Q: The target is myosin binding protein C, slow type: GSSGSSGTSPPTLLTVDSVTDTTVTMRWRPPDHIGAAGLDGYVLEYCFEGTEDWIVANKDLIDKTKFTITGLPTDAKIFVRVKAVNAAGASEPKYYSQPILVKESGPSSG

The starting minibinder is: SEEERRRLKREADRIYREARRAYYEYKEQGLRSEEFRRLVRRIYRLLVRVFRGEDSPEEAERLLEEARRILEEMRRILAA

A model of the two together, with the target as the first chain:
């Protein structure tokens, strides 16, 4: 294997795909640069606004670029980040730029 | 039972809303306390466990009891 950095760069283009009253679905793209150790998957984390206490959302590494966080309290505001993971460890996180309100759009007027 | 789990989640939701209100009031007052921040982190993690529903109902009841004690302490700090 090559010497030097074997880690990956962070995932890219982290976005919100959908939100319900208790879930948030995030999407992203793979890292721009994948090191010698390859890419094993992703870890998605969230924290409640102002706590700086990051809670891991997934039990097993995510092998896709989409994940649904479940069991969230309605009306919570959370921050989300995602890391790429390989044998060398986890990448720096890619942060979503603003808090996400855990609330499905209000009842449709029609 | 499913009824029991729904009741527990409703109680967790109520406590969450009270804790969030306390937290926002704390921020609005400009207060800074490491103890208050630790209480917020603790109560939220307890409530997430109840929302996930992976614990027995008996354990969920104990988690909610602890969450209520934490909420009381948060309110005491705000009132001081």
């Amino acid at each position: 294997g090559s010497s030097g950095s074997s880690g990956t760069s962070p995932p890219t283009l982290l976005t919100v795909d959908s939100v319900t009253d208790t879930t948030v679905t995030m999407r992203w793209r793979p890292p721009d640069h994948i090191g010698a150790a390859g890419l094993d998957g992703y870890v998605l984390e969230y924290c409640f606004e102002g706590t700086e206490d990051w809670i891991v959302a997934n039990k097993d590494l995510i092998d896709k670029t989409k994940f649904t966080i479940t069991g969230l309290p309605t009306d919570a505001k959370i921050f989300v980040r995602v890391k790429a993971v390989n044998a060398a460890g986890a990448s720096e996180p890619k942060y979503y730029s603003q808090p996400i309100l855990v609330k499905e759009s209000g009842p449709s007027s029609g | 039972s499913e009824e029991e789990r729904r009741r527990l989640k409703r109680e967790a939701d109520r406590i969450y809303r009270e804790a969030r209100r306390a937290y926002y009031e704390y921020k609005e007052q400009g207060l800074r306390s490491e103890e208050f921040r630790r209480l917020v982190r603790r109560i939220y993690r307890l409530l997430v466990r109840v929302f996930r529903g992976e614990d027995s109902p008996e354990e969920a009841e104990r988690l909610l009891e602890e969450a209520r004690r934490i909420l009381e302490e948060m309110r005491r700090i705000l009132a001081a």

A: The structures and outcomes discussed here are all computed predictions, not measurements.

Q: Judge the design with binder mutations Tyr24 to Asp and Phe51 to Thr: does binding drop?

A: No, predicted binding holds steady, so the starting design remains the parent. Asp24 loses the hydrogen bond to target Glu49. Thr51 gives up packing against target Pro73 but keeps Gly71 and hydrogen-bonds to its backbone. Binder Lys9 and Asp13 gain hydrogen bonds to target Thr74, perhaps offsetting the losses.

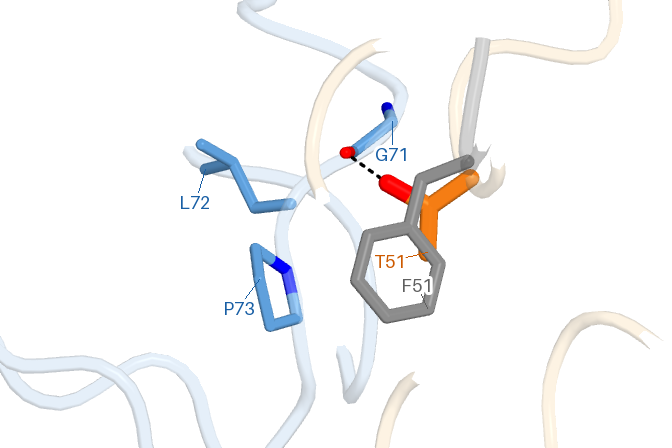
Phe51 to Thr, with the old side chain gray, the new one orange and target Gly71, Leu72 and Pro73 blue. Each close-up shows one of several predicted models, with close polar atoms joined by dashes; the text follows the consensus of the predictions, so the two can differ.

Q: Could Arg20 to Lys with Tyr23 to Arg boost the binder's affinity?

A: No, predicted binding stays level, and the parent is kept. Lys20 loses arginine's hydrogen bond to the target's Asp75 backbone. Arg23 trades tyrosine's packing and backbone hydrogen bond at target Gly50 for a bond to the Glu49 backbone.

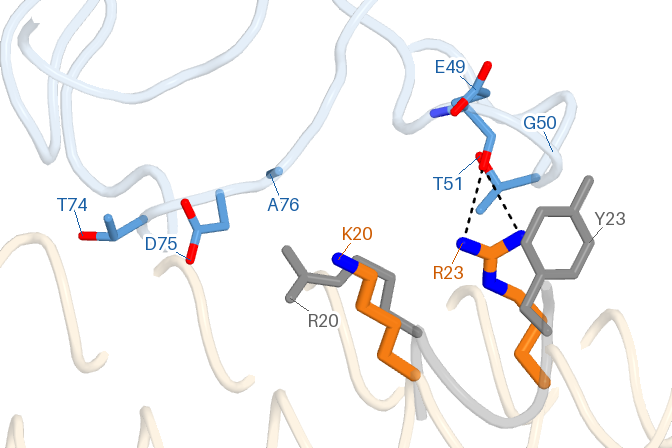
Arg20 to Lys and Tyr23 to Arg near target Glu49, Gly50 and Asp75.

Q: Would Arg45 to Trp make a stronger or weaker binder?

A: Far weaker, by prediction. Arg45 forms a salt bridge with target Asp53, hydrogen-bonds to the Trp54 backbone and rests against Ile55. Tryptophan is bulky and uncharged, which may explain why this design has no reliable placement on the target.

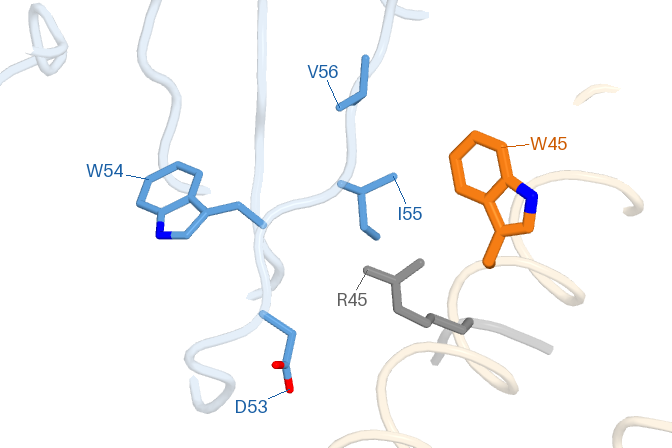
Arg45 to Trp beside target Asp53, Trp54 and Ile55.

Q: Consider Tyr44 to Met with Phe51 to Leu in the binder: does binding fall?

A: No, it is predicted to climb, and this design becomes the parent. Met44 keeps tyrosine's contact with target Phe48 but not Thr51, while Leu51 covers target Gly71 and Pro73 as phenylalanine did. Binder Arg17 loses its salt bridge to target Asp75, so the contacts alone don't explain the gain. Slimmer hydrophobic side chains may fit better, though neither mutation can be credited separately.

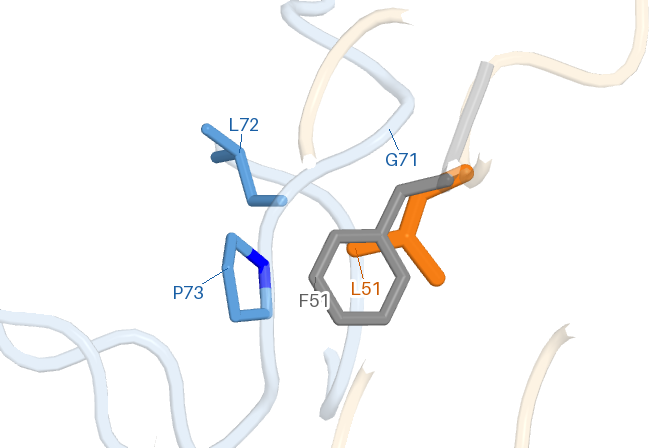
Phe51 to Leu beside target Gly71 and Pro73.

Q: Could Tyr24 to Phe, Val48 to Pro and Leu51 to Tyr improve the binder?

A: No, predicted binding falls sharply, with no dependable pose. Phe24 lacks the hydroxyl that likely bonds to target Glu49, and Tyr51 adds bulk where leucine meets target Gly71 and Pro73. Proline may distort the binder's second helix where Val48 meets target Phe48.

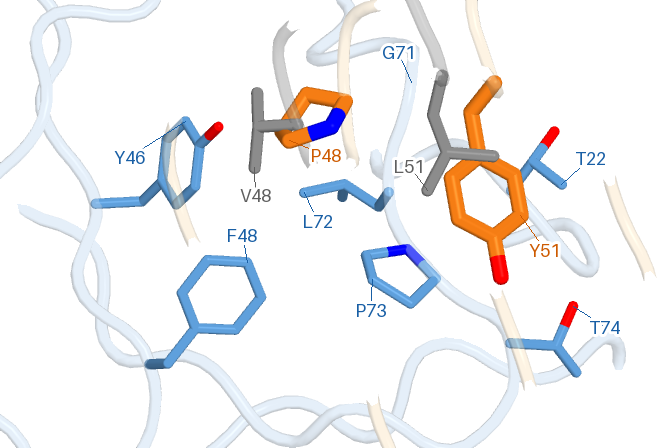
Val48 to Pro and Leu51 to Tyr near target Phe48, Gly71 and Pro73.

Q: With Arg20 to Pro, would you call the binder stronger or weaker?

A: Much weaker in the prediction, and its placement becomes uncertain. Arg20 hydrogen-bonds to the target's Asp75 backbone, but the earlier lysine design loses that bond without an overall cost. The likelier problem is that proline, lacking a backbone amide hydrogen, disrupts the first helix.

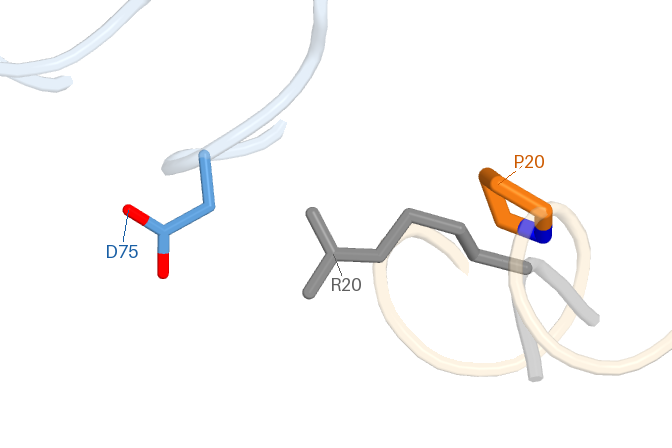
Arg20 to Pro, overlaid on the parent's pose, near target Asp75.

Q: Judge binder mutations Tyr16 to Phe and Arg37 to Lys: does binding drop?

A: Yes, predicted binding drops. Phe16 keeps tyrosine's contacts with target Pro73 and Ala76 and adds Asp75, while neither side chain at binder position 37 engages the target consistently. Binder Arg45 loses its hydrogen bond to the target's Trp54 backbone, which may contribute. Which mutation is responsible is unclear.

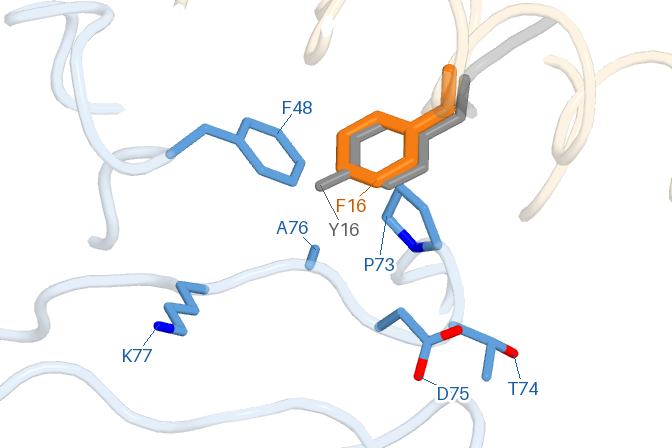
Tyr16 to Phe near target Pro73, Asp75 and Ala76.

Q: Could Arg41 to Met raise the binder's affinity?

A: No, it is expected to reduce it. Both side chains lie against target Asp53, but methionine offers that acidic residue no positive charge. Binder Tyr16 gains contact with target Phe48, while binder Arg45 again loses its bond to target Trp54.

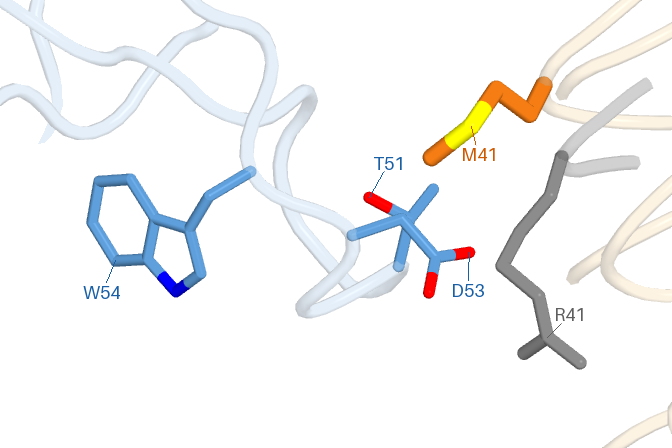
Arg41 to Met beside target Thr51, Asp53 and Trp54.

Q: Do Asp13 to Asn, Arg45 to Glu and Val48 to Pro give a stronger or weaker binder?

A: A far weaker one, as modelled. Asn13 gains a hydrogen bond to the target's Thr74 backbone, but Glu45 loses all of arginine's contacts and may be repelled by target Asp53. Pro48 loses valine's packing against target Phe48 and only grazes Gly71.

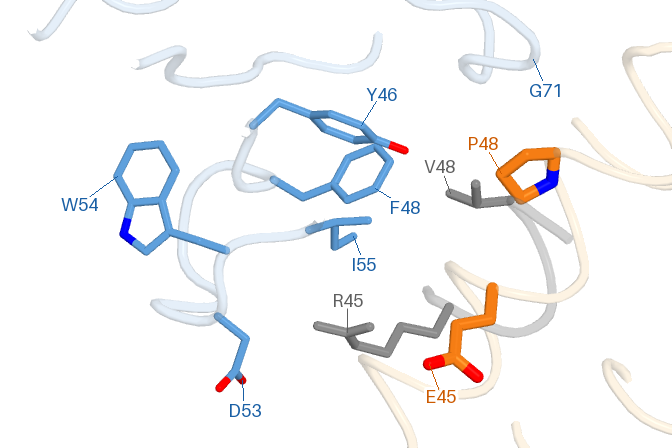
Arg45 to Glu and Val48 to Pro near target Phe48, Asp53 and Ile55.

Q: Take binder Tyr16 to Asp: does binding decline?

A: Yes, predicted binding declines steeply, and no clear pose emerges. The tyrosine ring lies on target Pro73 and Ala76, a nonpolar patch that probably suits a short, charged side chain poorly.

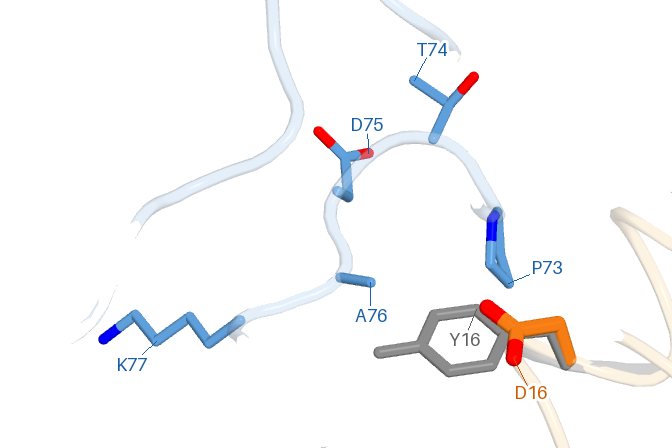
Tyr16 to Asp, overlaid on the parent's pose, near target Pro73 and Ala76.

Q: Could Asp13 to Gln boost the binder's affinity?

A: Yes, it is predicted to, and this design becomes the parent. Asp13 only brushes target Pro73 and Thr74, whereas Gln13 settles against both and hydrogen-bonds to the Thr74 backbone. The longer, neutral side chain probably supplies the reach and hydrogen-bond donor that aspartate lacks.

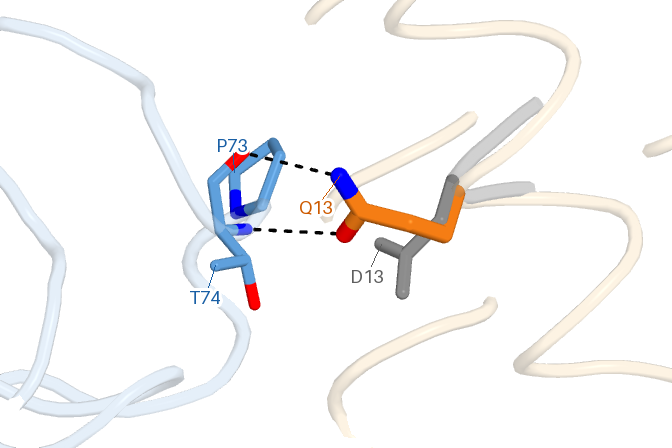
Asp13 to Gln beside target Pro73 and Thr74.

Q: Would Tyr16 to Leu leave the binder stronger or weaker?

A: Far weaker, by prediction, with no convincing placement. Leucine is hydrophobic, but its branched shape may not cover target Pro73 and Ala76 as the flat ring does.

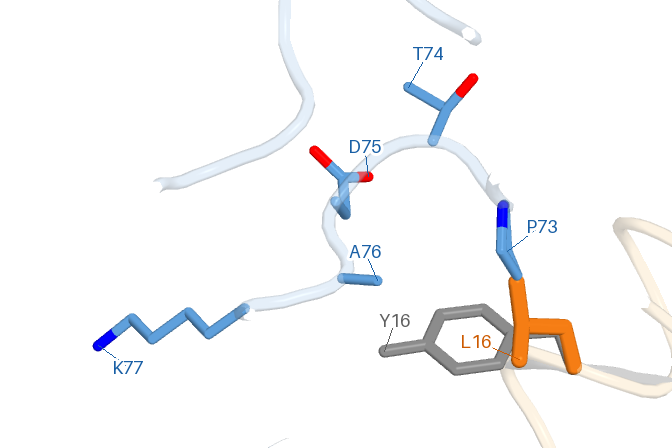
Tyr16 to Leu, superimposed on the parent's pose, near target Pro73 and Ala76.

Q: Judge binder Tyr16 to Gln: does binding drop?

A: Yes, computed binding drops greatly, and the pose is uncertain. A flexible, polar amide seems a poor substitute for a ring against target Pro73 and Ala76.

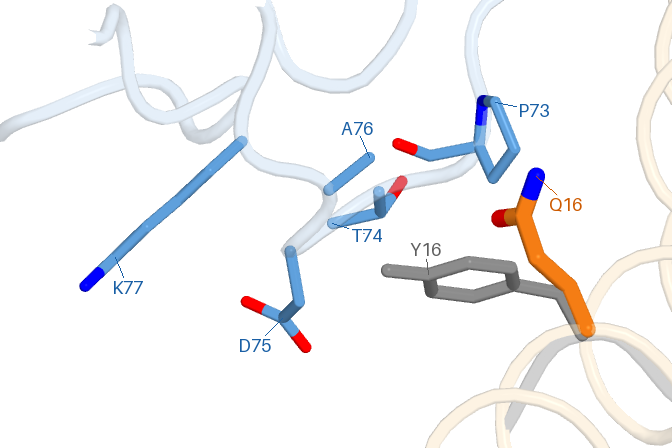
Tyr16 to Gln, placed in the parent's pose, near target Pro73 and Ala76.

Q: Could Tyr16 to His, Arg45 to Lys and Arg52 to Glu strengthen the binder?

A: No, predicted binding is much reduced, without a trustworthy pose. Histidine offers target Pro73 and Ala76 a smaller, more polar ring. Lysine keeps the charge but may not bridge target Asp53 and Trp54 as arginine does. Glu52 reverses a charge that only skims the target around Val56 and Thr70. Their effects can't be separated.

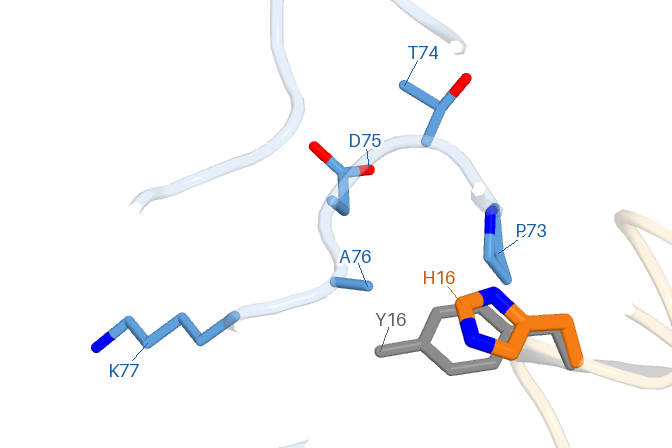
Tyr16 to His, overlaid on the parent's pose, near target Pro73 and Ala76.

Q: With Tyr16 to Arg, Tyr24 to Asn and Val48 to Tyr, is the binder stronger or weaker?

A: Much weaker, as modelled, and it cannot be placed reliably. Arg16 removes the ring from target Pro73 and Ala76, Asn24 may fall short of target Glu49, and Tyr48 may crowd target Phe48 where valine fits. Any of these could contribute.

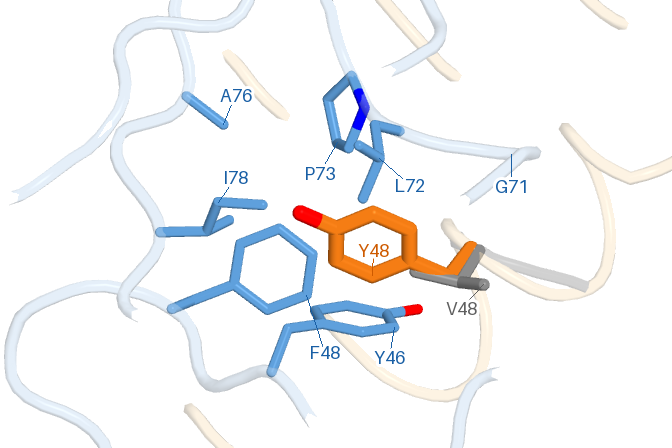
Val48 to Tyr, superimposed on the parent's pose, near target Tyr46, Phe48 and Pro73.

Q: Consider binder mutations Leu8 to Ala, Tyr16 to Phe and Val40 to Leu: does binding fall?

A: No, predicted binding climbs, and these mutations are kept. Val40 hardly reaches target Thr51, whereas the longer Leu40 lies against both Gly50 and Thr51. Phe16 keeps target Pro73 and Ala76 and adds Asp75, and binder Tyr23 gains packing against target Glu49. Binder position 8 makes no lasting contact before or after. Since Phe16 also appears in a design predicted to be weaker, Leu40 is a plausible contributor, but no design isolates it.

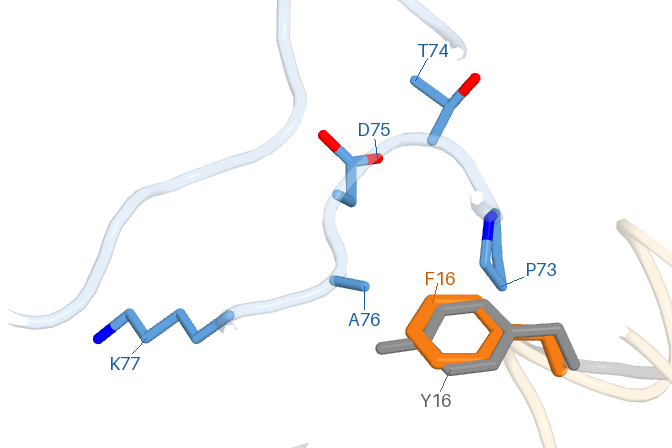
Tyr16 to Phe beside target Pro73, Asp75 and Ala76.

Q: Which design is best overall?

A: That last one, which has a confidently modelled interface and is predicted to bind far better than the start. It carries Leu8 to Ala, Asp13 to Gln, Tyr16 to Phe, Val40 to Leu, Tyr44 to Met and Phe51 to Leu.

Its sequence is: SEEERRRAKREAQRIFREARRAYYEYKEQGLRSEEFRRLLRRIMRLLVRVLRGEDSPEEAERLLEEARRILEEMRRILAA

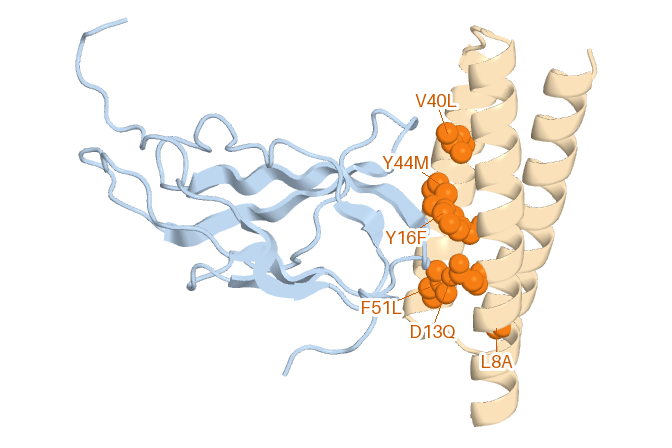
The final complex, with the target pale blue, the binder pale orange and side chains that differ from the start as orange spheres.

Q: What does this target want from a binder?

A: On the binder's first helix, the predictions favor tyrosine or phenylalanine at position 16 over target Pro73 and Ala76, and glutamine at 13 to reach the target's Thr74 backbone. Binder Tyr23 and Tyr24 engage the target loop around Glu49, though they appear more replaceable.

On the second helix, they favor nonaromatic hydrophobic side chains: Leu40 against target Gly50 and Thr51, Met44 and Val48 against target Phe48, and Leu51 against target Gly71 and Pro73. They also favor arginines at binder positions 41 and 45, facing target Asp53.

They disfavor proline within either helix, losing the ring at position 16, and removing the positive charge at 41 or 45.